# Substitutions in a nanobody against Legionella excisionase

The starting design is a 121-residue nanobody (VHH) that the modelling cannot place reliably on its target, an excisionase from Legionella. Every statement about binding here rests on a computed assessment of a computed structure, and nothing is measured.

Target sequence: MTKEQYFSREHPRYIPVPNWDIHYEWPSKSALRNLIFHKKTNGFDKVVVKVGKRVLINEAAFFEWVANQGKGV

Starting design: QVQLQESGGGLVQPGGSLRLSCAASGFTSSSSFIYWVRQAPEKGLEWVSTIPLKSGRVYYKESVKGRFTVSRDNAKNTLYLQMNSLKPEDAAQYYCATVRFTKGGNLIFYRGQGTQVTVSS

Co-folded model of the target and the binder:
Amino acid sequence: MTKEQYFSREHPRYIPVPNWDIHYEWPSKSALRNLIFHKKTNGFDKVVVKVGKRVLINEAAFFEWVANQGKGV
Amino acid sequence: QVQLQESGGGLVQPGGSLRLSCAASGFTSSSSFIYWVRQAPEKGLEWVSTIPLKSGRVYYKESVKGRFTVSRDNAKNTLYLQMNSLKPEDAAQYYCATVRFTKGGNLIFYRGQGTQVTVSS
């Protein structure tokens, strides 16, 4: 009997935009920067965190944002 | 290609538990995470949880944290949503879904037919 694999519970992770491709194959860094450029109109402002010059992606917020984009399917 | 099928819904009393299943197939590398959404009669579609399959992480909507847990049976390509301490507000049609990002940055969504969860006195 194969044992069920449990995912870890939620924990915060903020990923710098240049490092996104270390963790995920997509969106591409170019596409991600485009989403950030339009953040005031596409809702990505909830996803982006700025600390000084650094632009970070709140990973949990990113996945929530993606799911919300699929409401019309 | 991508196929998703939810099951395990039913009727439960408040405080009860249910386990939903999401049988998933046809994934490509660009379909690297699965999420649960739900739709109640007077509400729009609501995000519940996201599972980025590559990272082994899971993210939950605040209102379900501590009550809902995701697990996976790798041999069956099946994800489970264990729902405990169910409340009337959890009653909804539950869907598992995935998304692909196109080269142009557009999103393509896939979901199953859904499974109904009813919580009643």

Residues are numbered sequentially along each chain, not by an antibody scheme, and belong to the binder unless marked as the target's. Each round modifies the incumbent, the best design so far, and is compared with it.

Round 1. G105→D + L107→M gives a better predicted binder, which becomes the incumbent. The nanobody now takes a defined position, with both new CDR3 residues on the target. D105 hydrogen-bonds to target N34, which glycine has no side chain to do, and the flexible, nonpolar M107 lies against target W65 and Q69. Either substitution or both may be responsible.

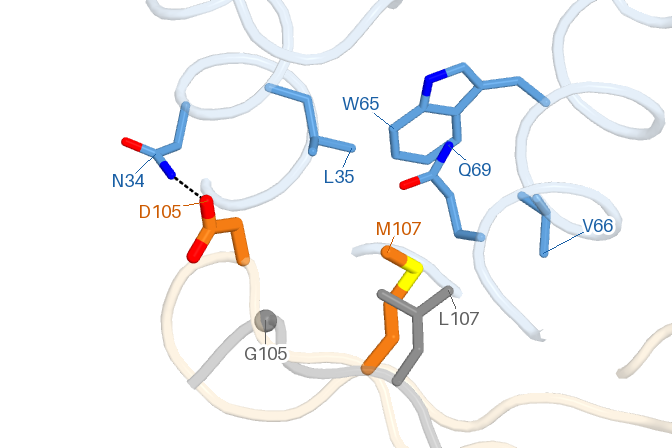
G105→D + L107→M near target N34, W65 and Q69, with old side chains in gray, new ones in orange and target residues in blue. Throughout, dashed lines are the polar contacts of just the one model drawn; some don't hold up in repeat predictions, and the text doesn't count them.

Round 2. F109→H leaves predicted binding about the same, and the incumbent stands. At this CDR3 position, histidine meets target V66, Q69, G70 and V73 just as phenylalanine does. The site appears to accept a flat ring even when it is more polar.

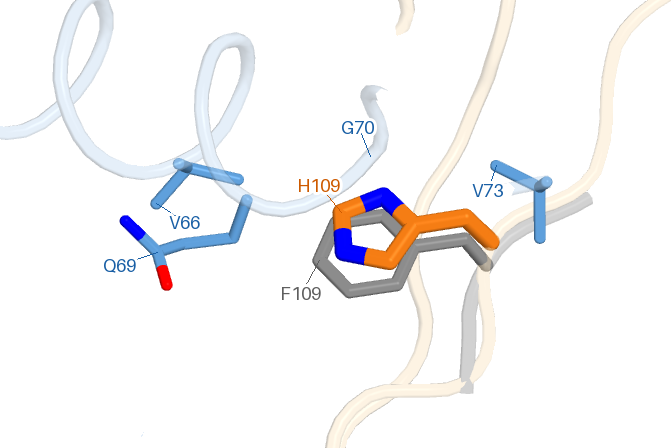
F109→H beside target V66, Q69, G70 and V73.

Round 3. G104→F makes a comparable predicted binder and is not kept. Neither residue holds a contact with the target from this point in CDR3, so the added ring seems to find no partner. Nearby, F101 loses its contact with target P27 at no evident cost.

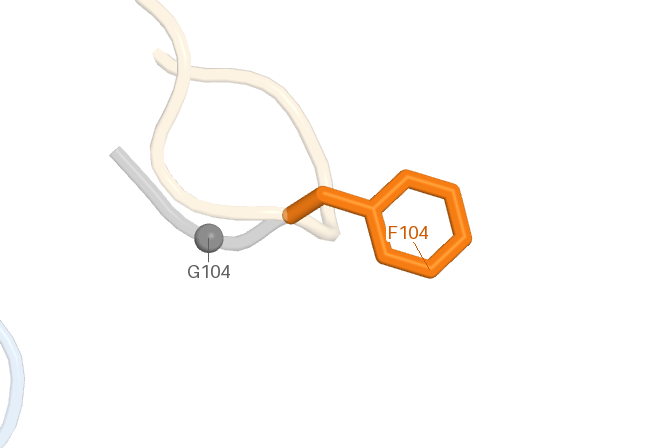
G104→F, with the old binder overlaid on the new pose and no target residue near enough to draw.

Round 4. With F33→P, the design is a poorer predicted binder and is set aside. F33, in CDR1, rests on a hydrophobic patch formed by target F62, F63 and V66, whereas the proline variant has no reliable placement. Loss of the aromatic ring is a likely cause, though proline may also distort the backbone.

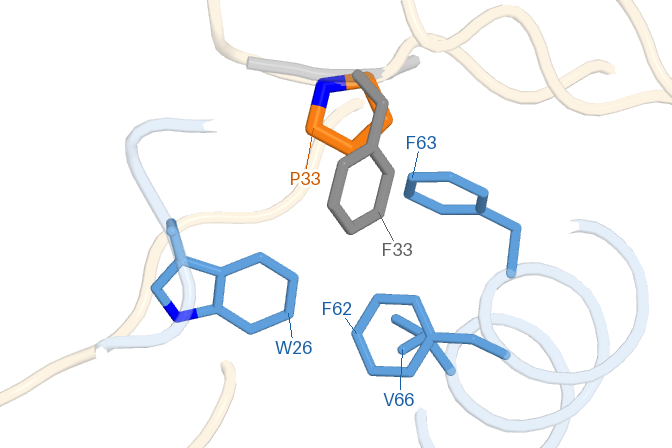
F33→P with target W26, F62, F63 and V66.

Round 5. S31→F + R57→T has little effect on predicted binding, and neither is retained. In CDR1, the hydrogen bond from S31 to target E25 gives way to a glancing contact with target W26. In CDR2, R57 loses salt bridges to target E10 and E59 and a hydrogen bond to the backbone of target H11, leaving threonine against target R9. A new salt bridge from K54 to target E25, and relief of repulsion from target R13, may offset these losses.

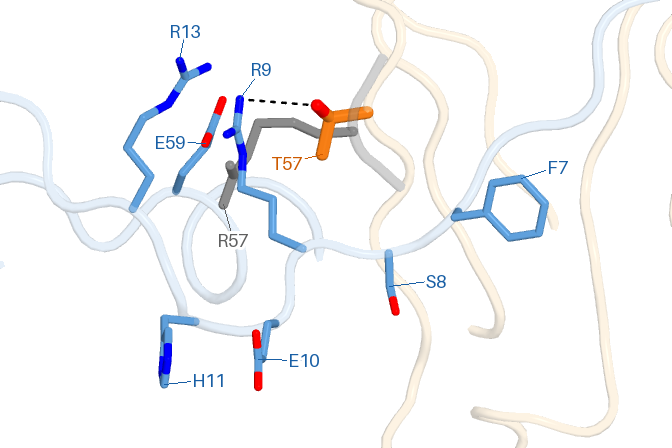
R57→T among target R9, E10, H11, R13 and E59.

Round 6. K54→M yields neither a better nor a poorer predicted binder, so lysine stays. This CDR2 lysine hydrogen-bonds to the backbone of target I22 and touches target H23, while methionine makes no lasting contact. Those interactions appear dispensable in this design.

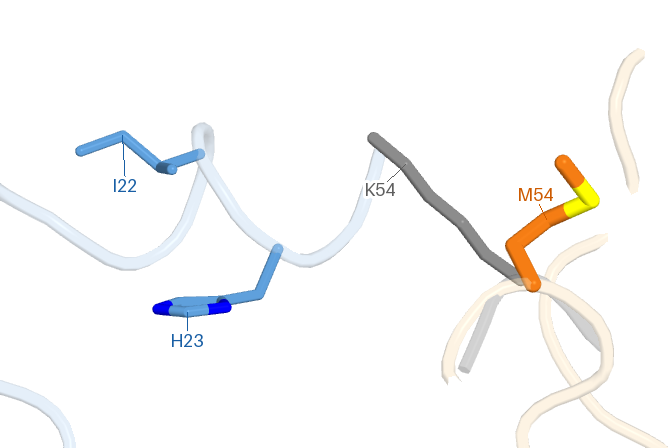
K54→M near target I22 and H23.

Round 7. After V58→K, predicted binding is essentially unchanged and the incumbent remains. This CDR2 position loses its contact with target F7, and the nanobody shifts. Contacts from R19, I51 and S71 to target E4, F7 and Y6, respectively, also disappear, suggesting that the target's N-terminal stretch contributes little.

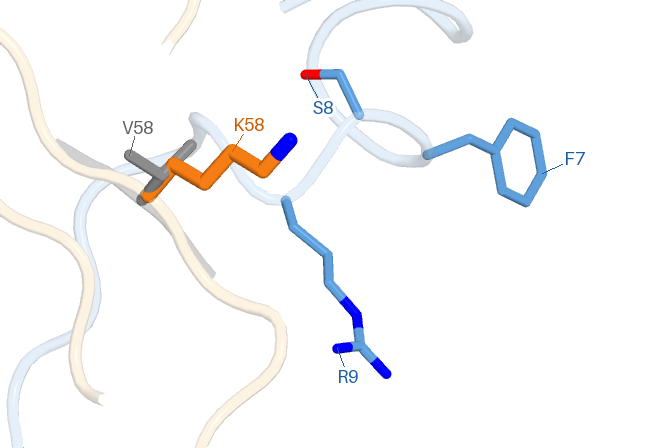
V58→K alongside target F7, S8 and R9.

Round 8. S31→K + N106→G produces a better predicted binder, and both are carried forward. Where serine reaches only target E25, the longer lysine lies along target H23, Y24 and E25 and hydrogen-bonds to the backbone of target D21. Its own backbone also bonds to that of target E25. Elsewhere, S29 gains contact with target E25 and R100 with target W26. Position 106 in CDR3 has no persistent contact before or after, so the structure points to K31, although this round does not separate the two.

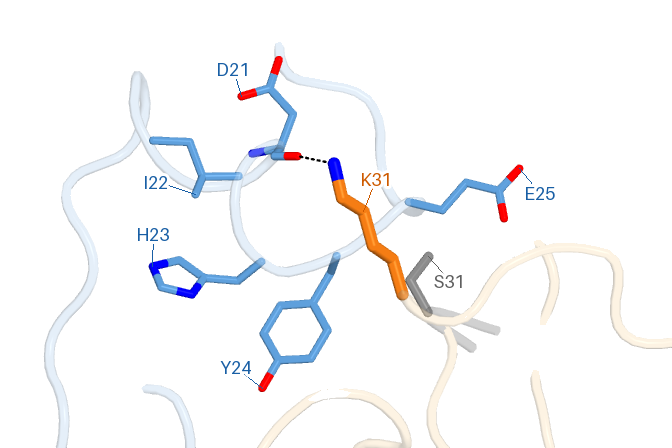
S31→K beside target D21, H23, Y24 and E25.

Round 9. F101→K is a better predicted binder and takes over as incumbent. The CDR3 phenylalanine touches target W26, P27 and F62, whereas lysine lies against target E25 and W26. Its aliphatic stem and positive tip plausibly suit a tryptophan next to an acidic residue, though no salt bridge is seen. The gain may also be indirect, since F33 now reaches target W26, Y35 target V66, and framework W47 target F63, while S29, V99 and R100 each lose a contact.

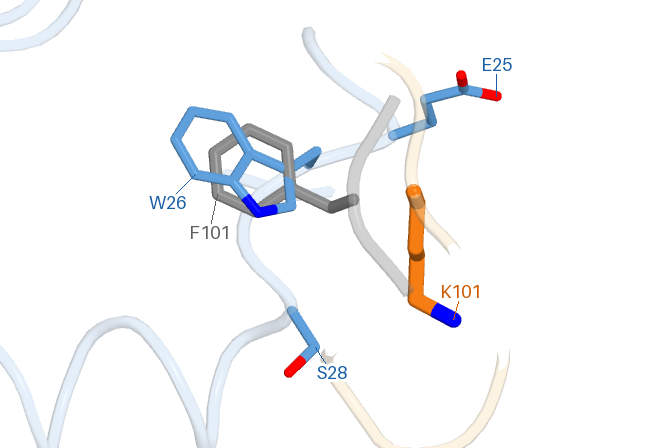
F101→K near target E25, W26 and S28, with the old binder overlaid on the new pose.

Round 10. R57→Y + Y59→R results in a poorer predicted binder and is dropped. Y59 in CDR2 hydrogen-bonds to target E59 and covers target A60 and F63. Arginine there forms a salt bridge with target E59 and hydrogen bonds to target H11 and the backbone of target R9, but leaves that nonpolar surface. Y57 touches target R9 and H11 without the former arginine's polar bonds. The nanobody shifts and K31 loses its hold on target D21, H23 and Y24, losses that the new bonds apparently do not repay.

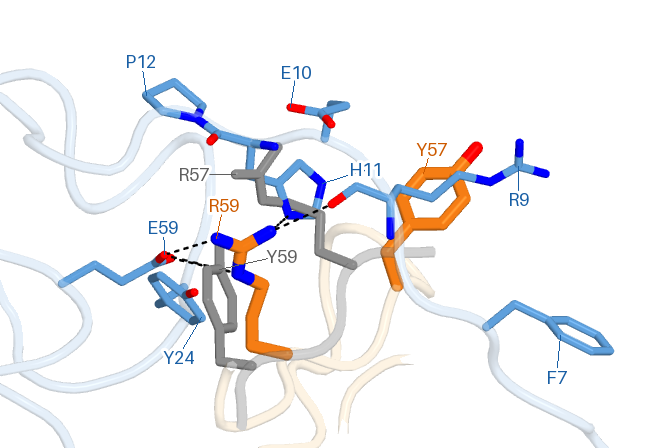
R57→Y + Y59→R with target R9, H11, Y24 and E59.

Round 11. K101→F + M107→L makes a far poorer predicted binder, and the incumbent holds. Both restore starting residues. F101 spreads over target W26, P27, F62, W65 and V66 but leaves target E25, while position 107 moves from target W26, its partner in the incumbent, to target Q69. W47 loses target F63, and D105 loses a hydrogen bond to target S28. Broader hydrophobic contact at one position may thus come at the expense of the fit elsewhere.

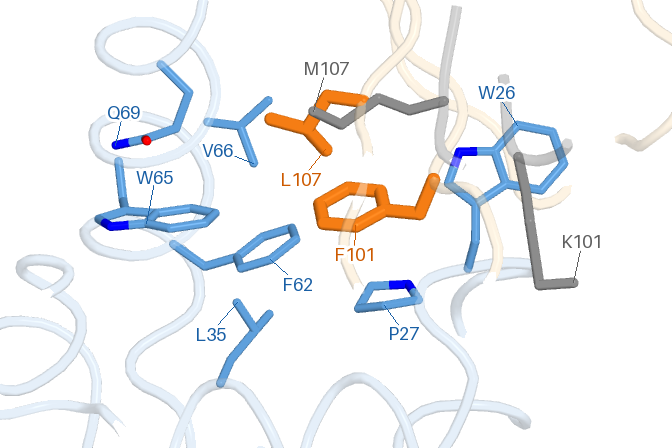
K101→F + M107→L among target W26, P27, F62, W65 and Q69, with the old binder overlaid on the new pose.

Round 12. With K31→N + F33→M, the design is a much poorer predicted binder and is discarded. The incumbent's K31 spans the target segment from D21 to E25, and its F33 sits among target Y24, W26, F62, F63 and V66. The variant cannot be placed with confidence. Asparagine's shorter reach and methionine's lack of a ring could each contribute.

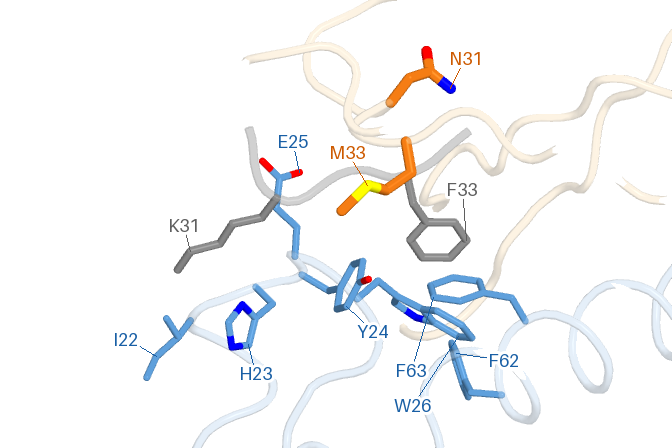
K31→N + F33→M near target H23, Y24, E25, W26, F62 and F63.

Round 13. V58→T + M107→F gives a better predicted binder, and both enter the incumbent. T58 gives up valine's contact with target F7. F107 meets target W26 as methionine does, and F109 gains contact with target V66. An aromatic ring may fit the tryptophan more closely, but the contacts do not settle which substitution matters.

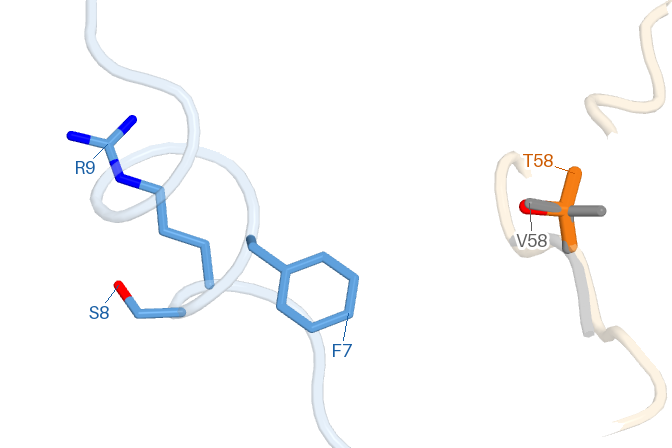
V58→T alongside target F7, S8 and R9.

Round 14. S32→I + F33→M is a far poorer predicted binder and is not adopted. In CDR1, I32 presses on target E25, which serine only grazes, but M33 misses target W26 and V66. The nanobody shifts, gaining some contacts while W47 loses target F63 and D105 loses its hydrogen bonds to target S28 and S30. Suspicion falls on M33, which is shared with round 12.

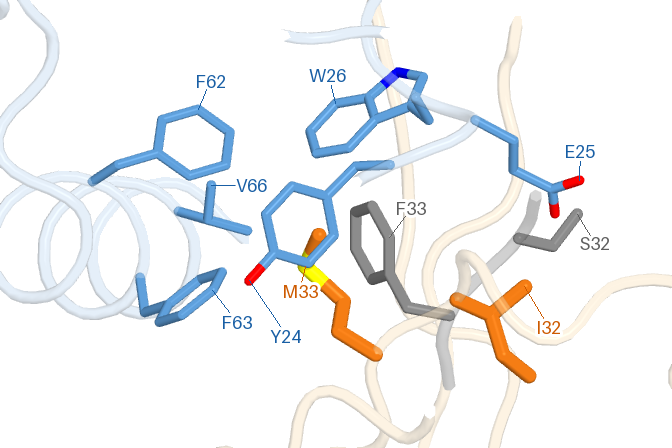
S32→I + F33→M with target Y24, E25, W26, F62, F63 and V66.

Round 15. F33→M + S55→T yields a much poorer predicted binder, leaving the incumbent in place. Neither residue at CDR2 position 55 engages the target steadily. M33 keeps target Y24 and F63 but loses target W26, F62 and V66. As the nanobody moves, K31 and R57 lose hydrogen bonds to the target backbone at E25 and H11. F33→M is never tested alone, but similar outcomes with different partners suggest that this aromatic cluster needs the phenyl ring.

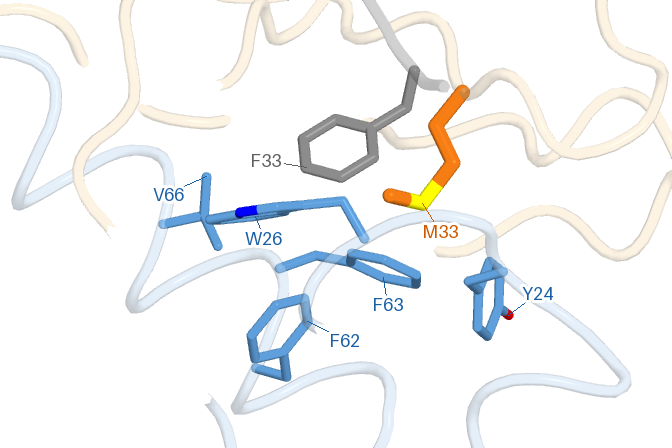
F33→M among target Y24, W26, F62, F63 and V66.

Round 16. Y35→L makes a better predicted binder and is carried forward. Both residues touch target V66 and A67 from the end of CDR1. With leucine, L45 gains contact with target G70, W47 with target A60 and S55 with target H11, while P52, R57 and F109 each lose a contact. The smaller aliphatic side chain probably lets the framework settle closer to the target helix.

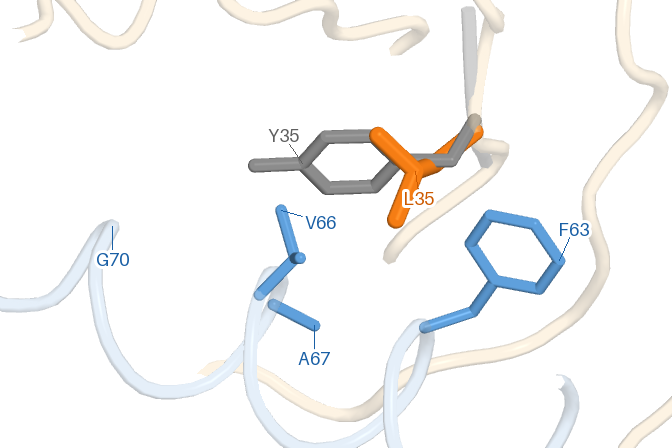
Y35→L beside target F63, V66, A67 and G70.

Round 17. K31→S + R57→T produces a far poorer predicted binder, and neither is kept. The short replacements hold no contact with the target. K31's interactions along target D21 to E25 vanish, as does R57's hydrogen bond to the backbone of target H11. F33 also loses target Y24 and F62, so the long side chains may help to seat the hydrophobic core.

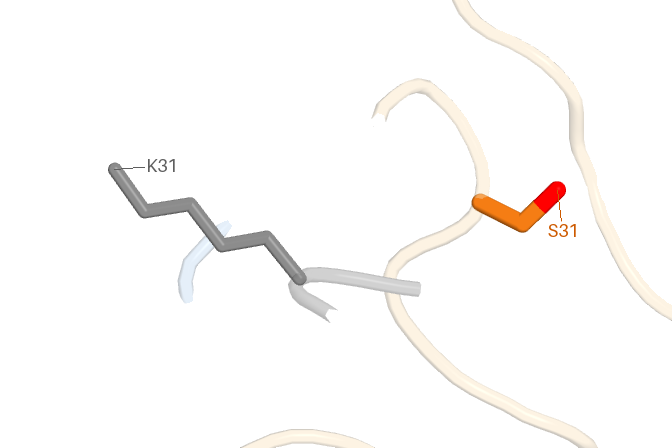
K31→S, with the old binder overlaid on the new pose and no target residue near enough to draw.

Round 18. K31→S alone is a poorer predicted binder, so lysine remains. Serine still touches target Y24 and E25 but lacks the contact with target H23 and the hydrogen bonds to the target backbone at D21 and E25. This isolates a contribution from K31. The larger drop in round 17 suggests that R57 also matters, at least when position 31 is serine.

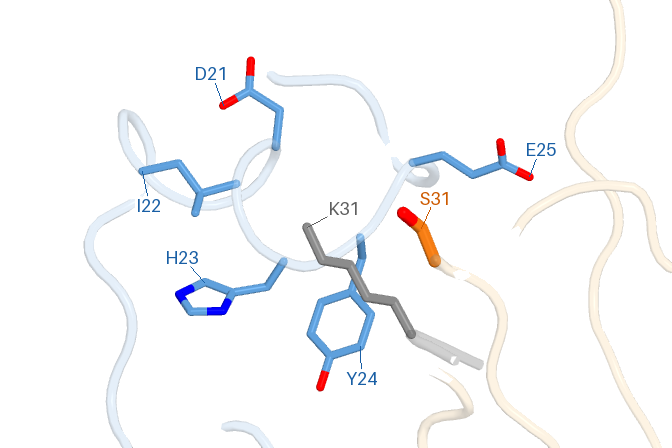
K31→S beside target D21, H23, Y24 and E25.

Round 19. With L35→F, the design is a far poorer predicted binder, and leucine is retained. Phenylalanine keeps target V66 and A67 and adds target F63, but F33 loses target V66, L45 loses target G70 and W47 loses target A60. New polar contacts from S32 and R57 evidently do not compensate. Together with round 16, this suggests that an aromatic ring is too bulky here.

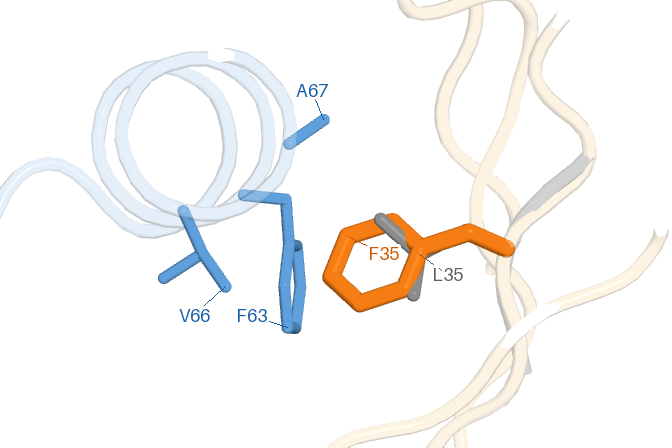
L35→F near target F63, V66 and A67, with the old binder overlaid on the new pose.

The best design overall is the incumbent from round 16, carrying S31→K + Y35→L + V58→T + F101→K + G105→D + N106→G + L107→F. It is a far better predicted binder than the start, and its interface is modelled with confidence.

Final design: QVQLQESGGGLVQPGGSLRLSCAASGFTSSKSFILWVRQAPEKGLEWVSTIPLKSGRTYYKESVKGRFTVSRDNAKNTLYLQMNSLKPEDAAQYYCATVRKTKGDGFIFYRGQGTQVTVSS

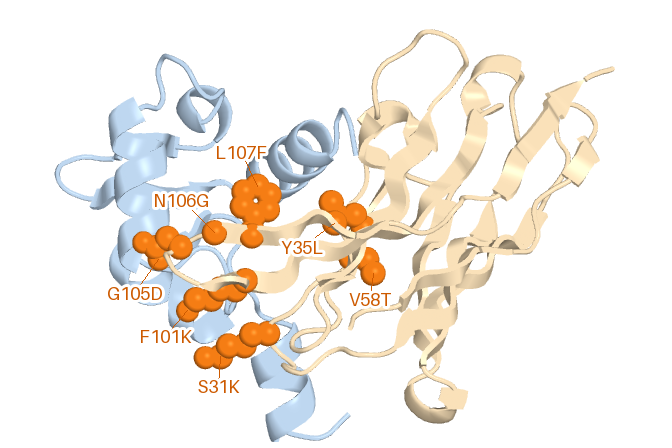
The whole final complex, with the target in pale blue, the binder in pale orange and side chains that differ from the start as orange spheres.

Against this target, the predictions favor a binder that covers both the target helix from E59 to G70 and the target loop around Y24 to W26. Phenylalanine at 33 bridges the two, and a compact leucine at 35 appears to let framework L45 and W47 lie along the helix. Y59 covers one end of that helix, and a ring at 109, phenylalanine or histidine, covers the other. At the loop, the predictions favor lysine at 31, long enough to reach the target backbone, and lysine over phenylalanine at 101. Support is less direct for F107 against target W26, D105 bonding to target S28 and S30, and R57 at target H11, because these positions change only in pairs.

The predictions argue against proline or methionine at 33, aromatic bulk at 35, a short side chain at 31, and exchanging R57 and Y59. Positions 54, 58 and 104 are indifferent to the single substitutions tried. Added contacts at one position tend not to improve predicted binding when they unseat K31, F33 or W47.